Side-chain edits in a helical minibinder against nuclear receptor 2C2-associated protein

The site considered here poses a mixed chemical problem. Exposed aromatic and aliphatic side chains lie among acidic, basic and amide groups, and glycine-containing loops offer backbone polar groups but little side chain to grip. A binder must cover the greasy patches without burying charges unpaired or setting like charges together. The target was nuclear receptor 2C2-associated protein, and the binder was an 85-residue helical minibinder. All structures and all effects on binding were computed by a structure prediction model, from its own scoring of the interface; none was measured.

Target sequence: MTQSLVCPHTVSRVSSVLNRNTRQFGKKHLFDQEEETCWNSDQGPSQWVWLEFPQRIRVSQLQIQFQGGFSCRRGLLEGSQRGASLHKILNFYPEDNNSLQTFPVPTAEVDQLKVTFEDTSDLFGRVVIYHLRVLGEKKAS
Starting binder sequence: GRHLSPEEREAILAALEEEAEELSEALREAGLRDYERSFGITWREFLEAVATASDEEFLELAEKMKEMIERFMKIAEKELAKLNQ

Predicted starting complex, target first:
Amino acid sequence: MTQSLVCPHTVSRVSSVLNRNTRQFGKKHLFDQEEETCWNSDQGPSQWVWLEFPQRIRVSQLQIQFQGGFSCRRGLLEGSQRGASLHKILNFYPEDNNSLQTFPVPTAEVDQLKVTFEDTSDLFGRVVIYHLRVLGEKKAS
Amino acid sequence: GRHLSPEEREAILAALEEEAEELSEALREAGLRDYERSFGITWREFLEAVATASDEEFLELAEKMKEMIERFMKIAEKELAKLNQ
């Protein structure tokens, strides 16, 4: 059964946070399901989110809500099992708007994911994301 | 490359600043506070970048900023139209 896979035991990291102000703009806002809070990156040529799950998952869908004007034209989803090199799972191509966008993912069994945002809409490479949702099935350990 | 006099640079920046102020006001009126904050940060970064830019870099940055202002103004105008219905 398809469900949200990010949970309190998921370890997350982001490429950067605007002015290092984690309280206001930090990674926790990607997953808190609050409509008005967001992760705001700092400047850079690419931005990313790293996720480590407590168990293997079968990811099937990625949902992302950007702030329009601070999105990307090309996204890359990579994954692996611990101890293995990352491999490409999906290139995806967001629209530059505020909608919650859904990207079907070819089924992949992993316990680590990296989502990279490239060719950003903002002049200086910032991304602003209200929600990042990883959907699929948990695997029994 | 392209050479710009100081007066040409100032004229381009003055026009963009006027457009940026109009955008910020439109975003505020539309209730798009997050957009206004985000744009304000990019505007400040733009001013810092153009202060040390070559003439070619300046023109490129100015064109990109103008395109961003136009995109954001359309967003603000759509939202304002909803509020006035």

In the starting design, helices 2 and 3 of the binder made the contacts. Each candidate below carried one or two edits to the current lead, which at first was this starting design.

The first candidate had leucine in place of Met68, on helix 3, and its predicted binding was weaker. Met68 had packed against target Phe70 and Leu123, whereas the leucine made only slight contact with target Gly69. Binder Met65 also lost its contact with Leu123. The shorter side chain probably covered less of this apolar patch. Met68 was kept.

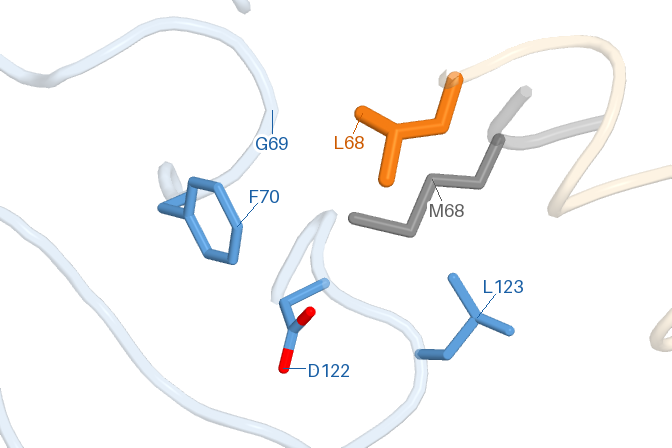
Close-up of leucine in place of Met68, with the old side chain in gray, the new one in orange and target residues Gly69, Phe70, Asp122 and Leu123 in blue. Each close-up shows one of several predicted models, with close polar atoms joined by dashes; the discussion ignores those that don't recur across predictions.

The next candidate had glutamate in place of Arg37, on helix 2, and brought a large predicted loss. Arg37 had packed against target Phe25. With glutamate, the model could no longer place the binder with confidence, so no new contacts can be compared. Reversing the charge and shortening the side chain may both have contributed. The lead did not change.

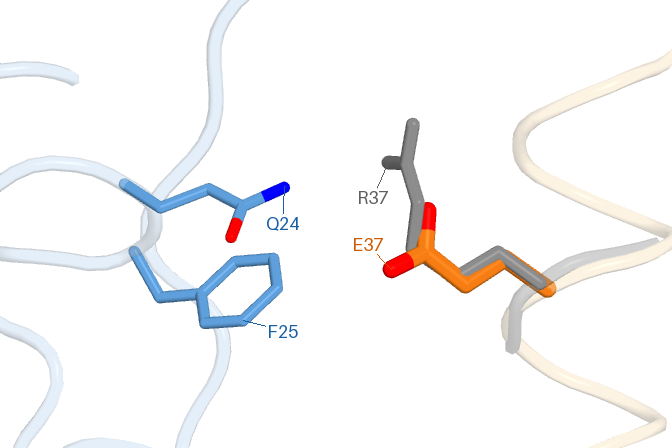
Close-up of glutamate in place of Arg37, the variant laid onto the earlier design's pose, with target residues Gln24 and Phe25.

Two edits on helix 2 came next: serine in place of Asp34 and arginine in place of Glu45. Together they gave a predicted gain. Asp34 had hydrogen-bonded to target Tyr130; Ser34 bonded to target Gln67 instead. Glu45 had paired with target Arg126 but sat near the like charges of Asp42 and Asp122. Arg45 formed a salt bridge with Asp42 and kept its contacts with Gln43 and Phe124, though it now lay near Arg126. Easing the repulsion from two aspartates is a plausible reason, but the edits were not separated. Both were carried forward.

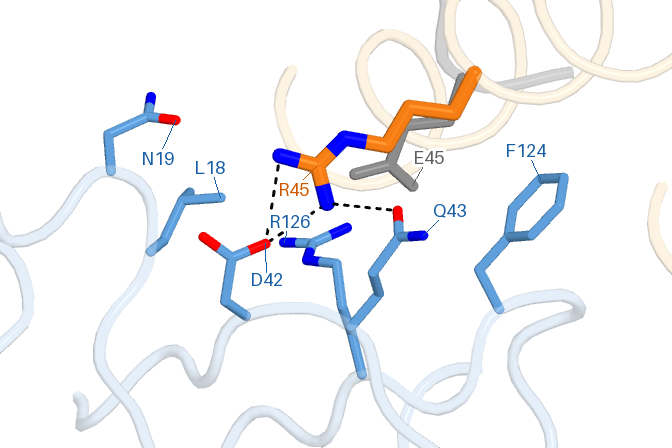
Close-up of arginine in place of Glu45, with target residues Leu18, Asn19, Asp42, Gln43, Phe124 and Arg126.

With lysine in place of Met68, predicted binding was weaker than that of the new lead. Met68 had packed against target Phe70 and Asp122. Lys68 formed a salt bridge with Asp122, hydrogen-bonded to the backbone of Gly69 and packed against Leu123. Those additions look favorable, so the contacts at this position do not explain the loss; elsewhere, binder Arg71 lost a hydrogen bond to the backbone of Ser121, and Ile75 lost its packing on Gly68. Met68 stayed.

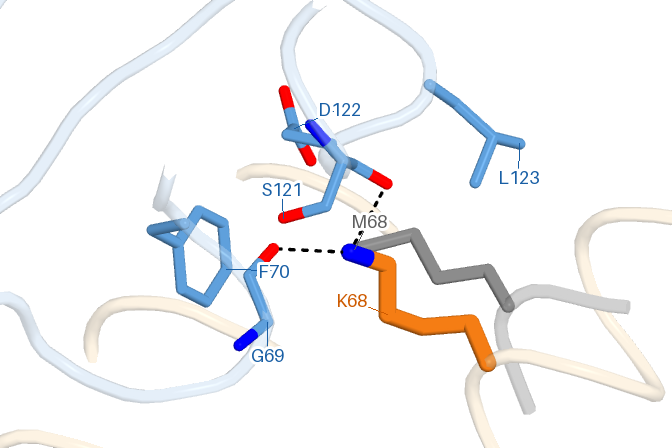
Close-up of lysine in place of Met68, with target residues Gly69, Phe70, Ser121, Asp122 and Leu123.

Glutamate in place of Arg45, combined with aspartate in place of Lys64 on helix 3, produced a large predicted loss. Glu45 still touched target Gln43 and Phe124 but had lost the salt bridge with Asp42. Asp64 packed against Leu123, as Lys64 had. Both edits swapped a positive charge for a negative one near an acidic part of the target, a likely handicap, though the share due to each is unknown. Neither was adopted.

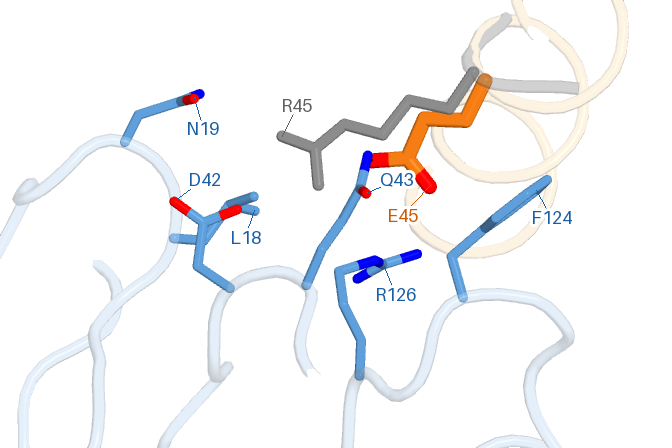
Close-up of glutamate in place of Arg45, with target residues Leu18, Asn19, Asp42, Gln43, Phe124 and Arg126.

Helix 3 then received arginine in place of Lys64 and tyrosine in place of Met68, and the pair gave a predicted gain. Arg64 kept the packing on target Leu123 and added a hydrogen bond to that residue's backbone. Tyr68 gave up Phe70 but packed against Gly69, Ser121, Asp122 and Leu123, and hydrogen-bonded to the backbone of Gly69. A large aromatic ring with a polar end may suit this mixed surface, although the two edits were never tested apart. Both entered the current lead.

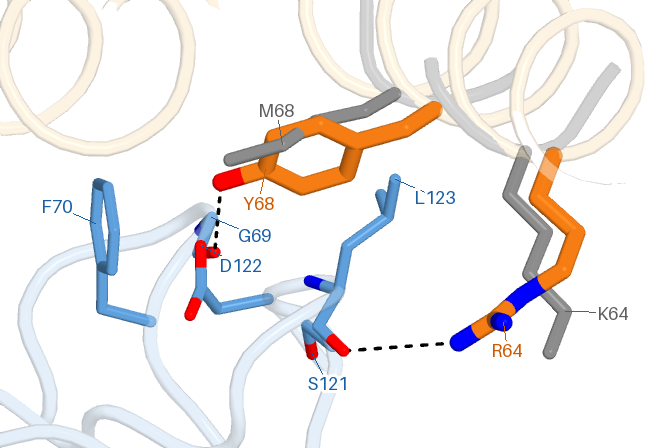
Close-up of tyrosine in place of Met68 and arginine in place of Lys64, with target residues Gly69, Phe70, Ser121, Asp122 and Leu123.

Glutamate in place of Thr42, on helix 2, was tried with asparagine in place of Ile75, on helix 3; predicted binding was essentially unchanged. Thr42 had hydrogen-bonded to target Asp122 and packed against Phe124. Glu42 reached further, pairing with Arg126 and touching Phe70, but it also brought a like charge close to Asp122. These effects may have offset one another. Asn75 still packed against Gly68. The lead was retained.

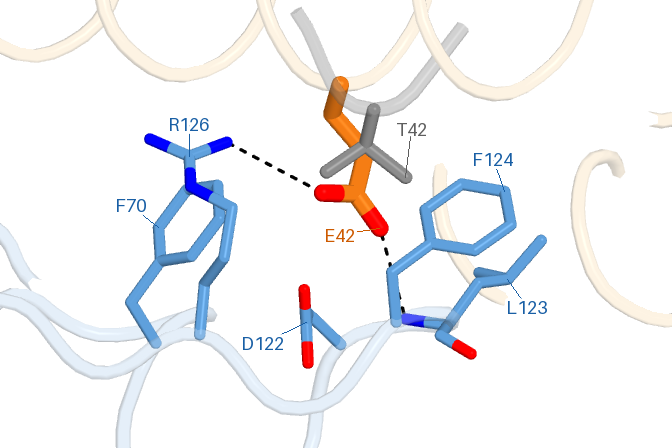
Close-up of glutamate in place of Thr42, with target residues Phe70, Asp122, Leu123, Phe124 and Arg126.

A single edit followed, asparagine in place of Ser38 on helix 2, and it brought a predicted gain. Ser38 had hydrogen-bonded to target Gln67 and, through its own backbone, to Arg126. Asn38 bonded to Asn40, Gln67 and Arg126 while still packing against Phe70. The longer amide side chain probably served this polar cluster better. Asn38 was carried forward.

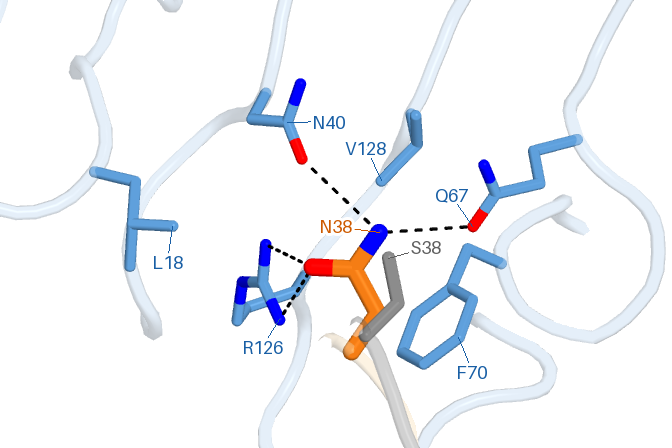
Close-up of asparagine in place of Ser38, with target residues Leu18, Asn40, Gln67, Phe70, Arg126 and Val128.

Leucine in place of Tyr35, on helix 2, together with phenylalanine in place of Arg64, gave weaker predicted binding. Tyr35 had packed against target Gln67, Gly68 and Asn98 and hydrogen-bonded to Asn98; Leu35 kept only Gln67. Phe64 held on to Leu123 but lost the hydrogen bond to its backbone. Each edit removed polar contacts, a reasonable if unseparated cause. The lead stood.

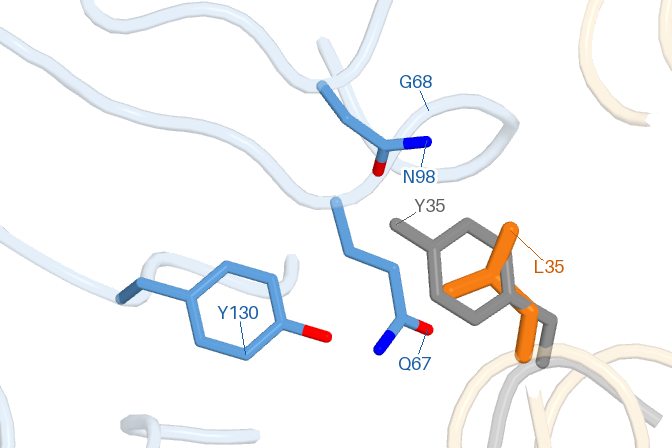
Close-up of leucine in place of Tyr35, with target residues Gln67, Gly68, Asn98 and Tyr130.

Isoleucine in place of Phe39, on helix 2, and glutamine in place of Ile75 together caused a large predicted loss. Phe39 had only grazed target Phe70, and so did Ile39. Ile75 had packed against Gly68 and Asp96; Gln75 instead hydrogen-bonded to the backbone of Asp96. These modest changes do not account for so large an effect. Both edits were dropped.

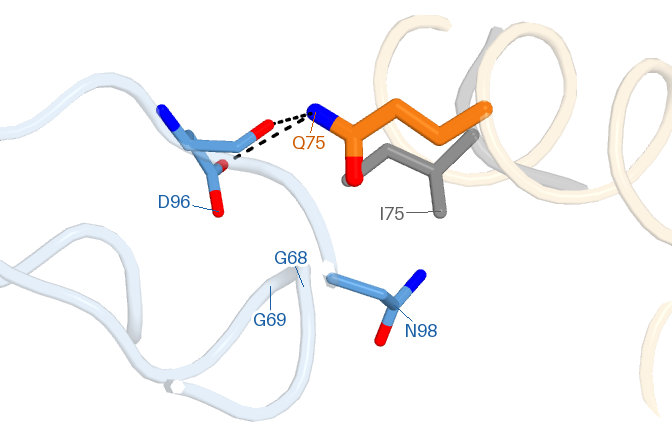
Close-up of glutamine in place of Ile75, with target residues Gly68, Gly69, Asp96 and Asn98.

Glutamate in place of Arg45 was tried again, now with glutamine in place of Glu79 on helix 3, and predicted binding was weaker. Glu45 lost the salt bridge with target Asp42 and sat near the like charges of Asp42 and Asp122. Gln79 hardly met Asn98, to which Glu79 had hydrogen-bonded. Charge repulsion at position 45 probably contributed, but the second edit clouds the comparison. Arg45 and Glu79 remained.

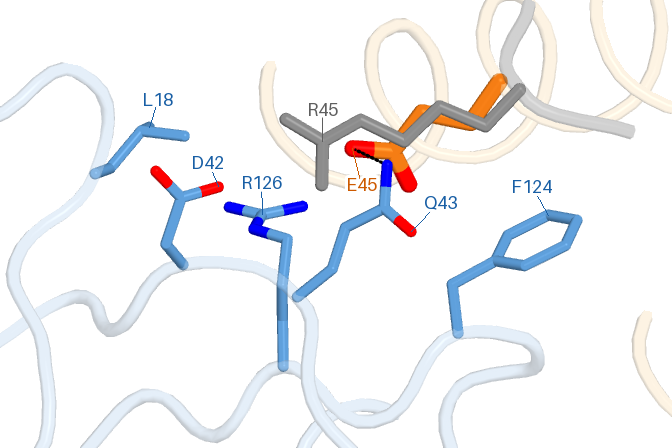
Close-up of glutamate in place of Arg45, with target residues Leu18, Asp42, Gln43, Phe124 and Arg126.

Leucine in place of Arg45 and leucine in place of Phe72, on helix 3, gave another predicted loss. Leu45 still packed against target Gln43 and Phe124 but could not pair with Asp42. Phe72 had packed against Gly69 and Phe70, whereas Leu72 made only faint contact with Gly68 and Gly69. A lost charge pair and a smaller apolar surface are both plausible causes. The lead was unaltered.

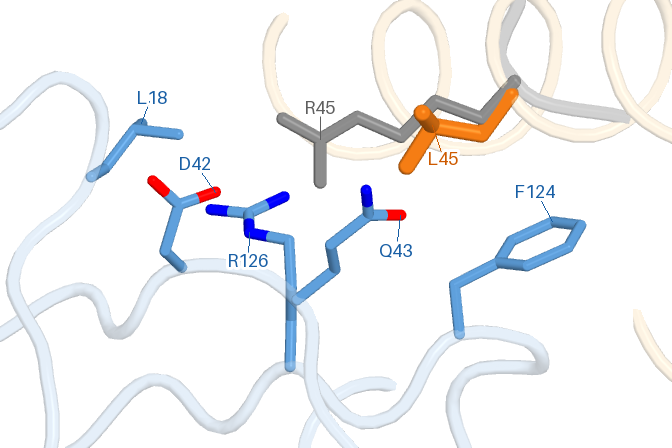
Close-up of leucine in place of Arg45, with target residues Leu18, Asp42, Gln43, Phe124 and Arg126.

The next candidate carried tyrosine in place of Asn38 and isoleucine in place of Arg45, with a large predicted loss. Tyr38 packed broadly, against target Cys38, Asn40, Gln67, Phe70 and Val128, but the side-chain hydrogen bonds of Asn38 were gone; only a bond from the binder's backbone to Arg126 remained. Ile45 lacked the salt bridge with Asp42. More packing evidently did not compensate for the lost polar pairing. Neither edit was kept.

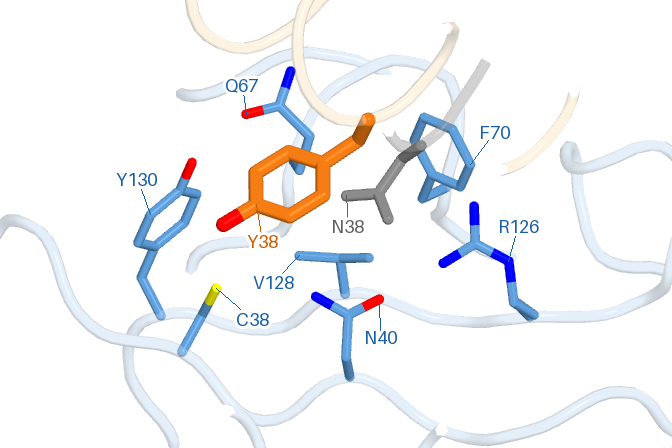
Close-up of tyrosine in place of Asn38, with target residues Cys38, Asn40, Gln67, Phe70, Arg126, Val128 and Tyr130.

Leucine in place of Tyr35 returned, this time with tyrosine in place of Arg64, and predicted binding was again weaker. As before, Leu35 touched target Gln67 but neither Gly68 nor Asn98. Tyr64 packed against Leu123 and hydrogen-bonded to the backbone of Ser121. The loss of the aromatic, polar side chain at position 35 is a likely contributor. Tyr35 and Arg64 were retained.

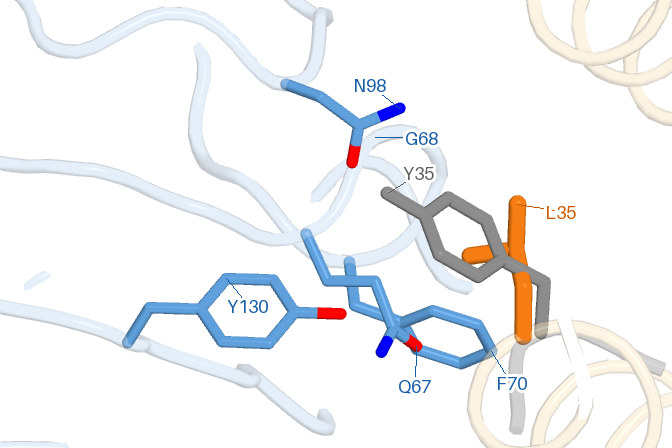
Close-up of leucine in place of Tyr35, with target residues Gln67, Gly68, Phe70, Asn98 and Tyr130.

Glutamate in place of Arg44, on helix 2, and phenylalanine in place of Ile75 left predicted binding about level. Neither Arg44 nor Glu44 made a steady contact with the target. Phe75 kept target Gly68 and exchanged Asp96 for Asn97 and Asn98. One apolar side chain had replaced another, which may be why little changed. The lead continued as it was.

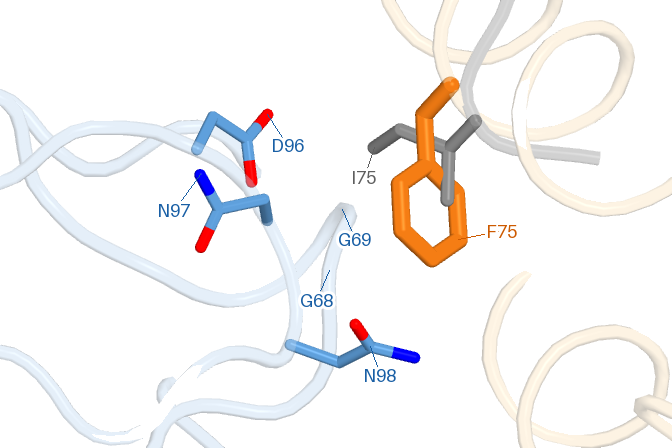
Close-up of phenylalanine in place of Ile75, with target residues Gly68, Gly69, Asp96, Asn97 and Asn98.

Glutamine in place of Thr42 made no clear difference to predicted binding. Thr42 had hydrogen-bonded to target Asp122 and packed against Phe124. Gln42 kept the bond to Asp122, added one to Arg126 and packed against Phe70, but no longer packed against Phe124. The exchange of contacts may have balanced out. Thr42 was kept.

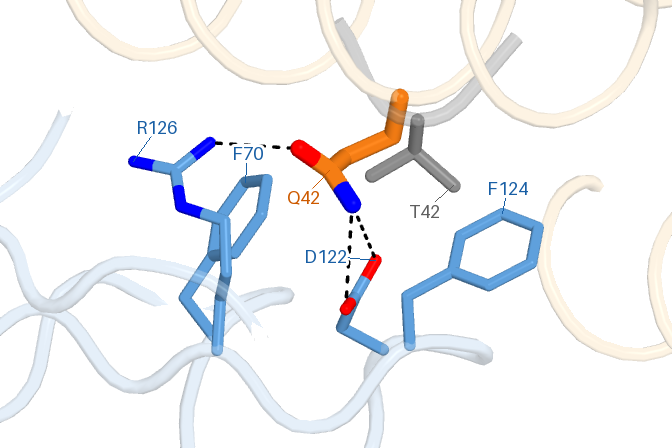
Close-up of glutamine in place of Thr42, with target residues Phe70, Asp122, Phe124 and Arg126.

The overall best was therefore the lead set by asparagine at position 38. It differed from the starting design by Ser34, Asn38, Arg45, Arg64 and Tyr68, and its predicted gain over that design was large, with a confidently modelled interface.

Final binder sequence: GRHLSPEEREAILAALEEEAEELSEALREAGLRSYERNFGITWRRFLEAVATASDEEFLELAERMKEYIERFMKIAEKELAKLNQ

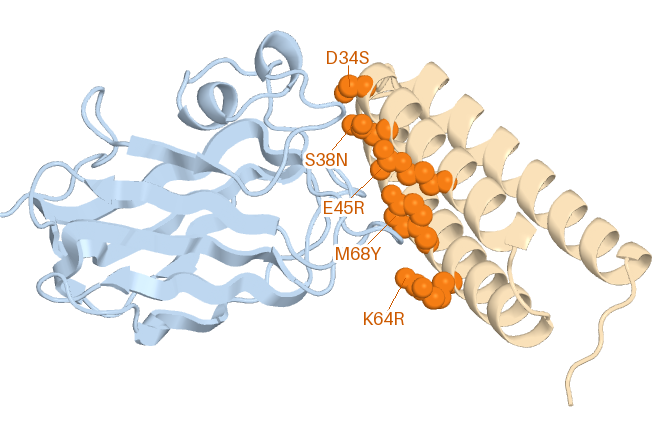
The whole final complex, with the target in pale blue, the binder in pale orange and the side chains that differ from the start shown as orange spheres.

Taken together, the predictions favor a binder that matches this target's polar groups while covering its apolar patches. On helix 2, position 38 calls for a compact amide: asparagine beat serine on its own, while tyrosine fared badly alongside a second edit. Position 45 appears to want arginine, which pairs with target Asp42; glutamate, leucine and isoleucine all accompanied losses, though always with another edit. Position 37 should not be made acidic. Tyrosine at 35, which reaches Gly68 and Asn98, seems worth keeping over leucine. On helix 3, position 68 favors a large aromatic side chain with a polar end, with arginine at 64 as its tested partner; leucine and lysine at 68 were each worse than methionine. Phenylalanine at 72 probably helps to cover Gly69 and Phe70. Position 42 is tolerant, and 75 may be, although glutamine there shared in a large loss. The main things to avoid are added negative charge near Asp42 and Asp122, and apolar contact bought at the cost of polar pairing.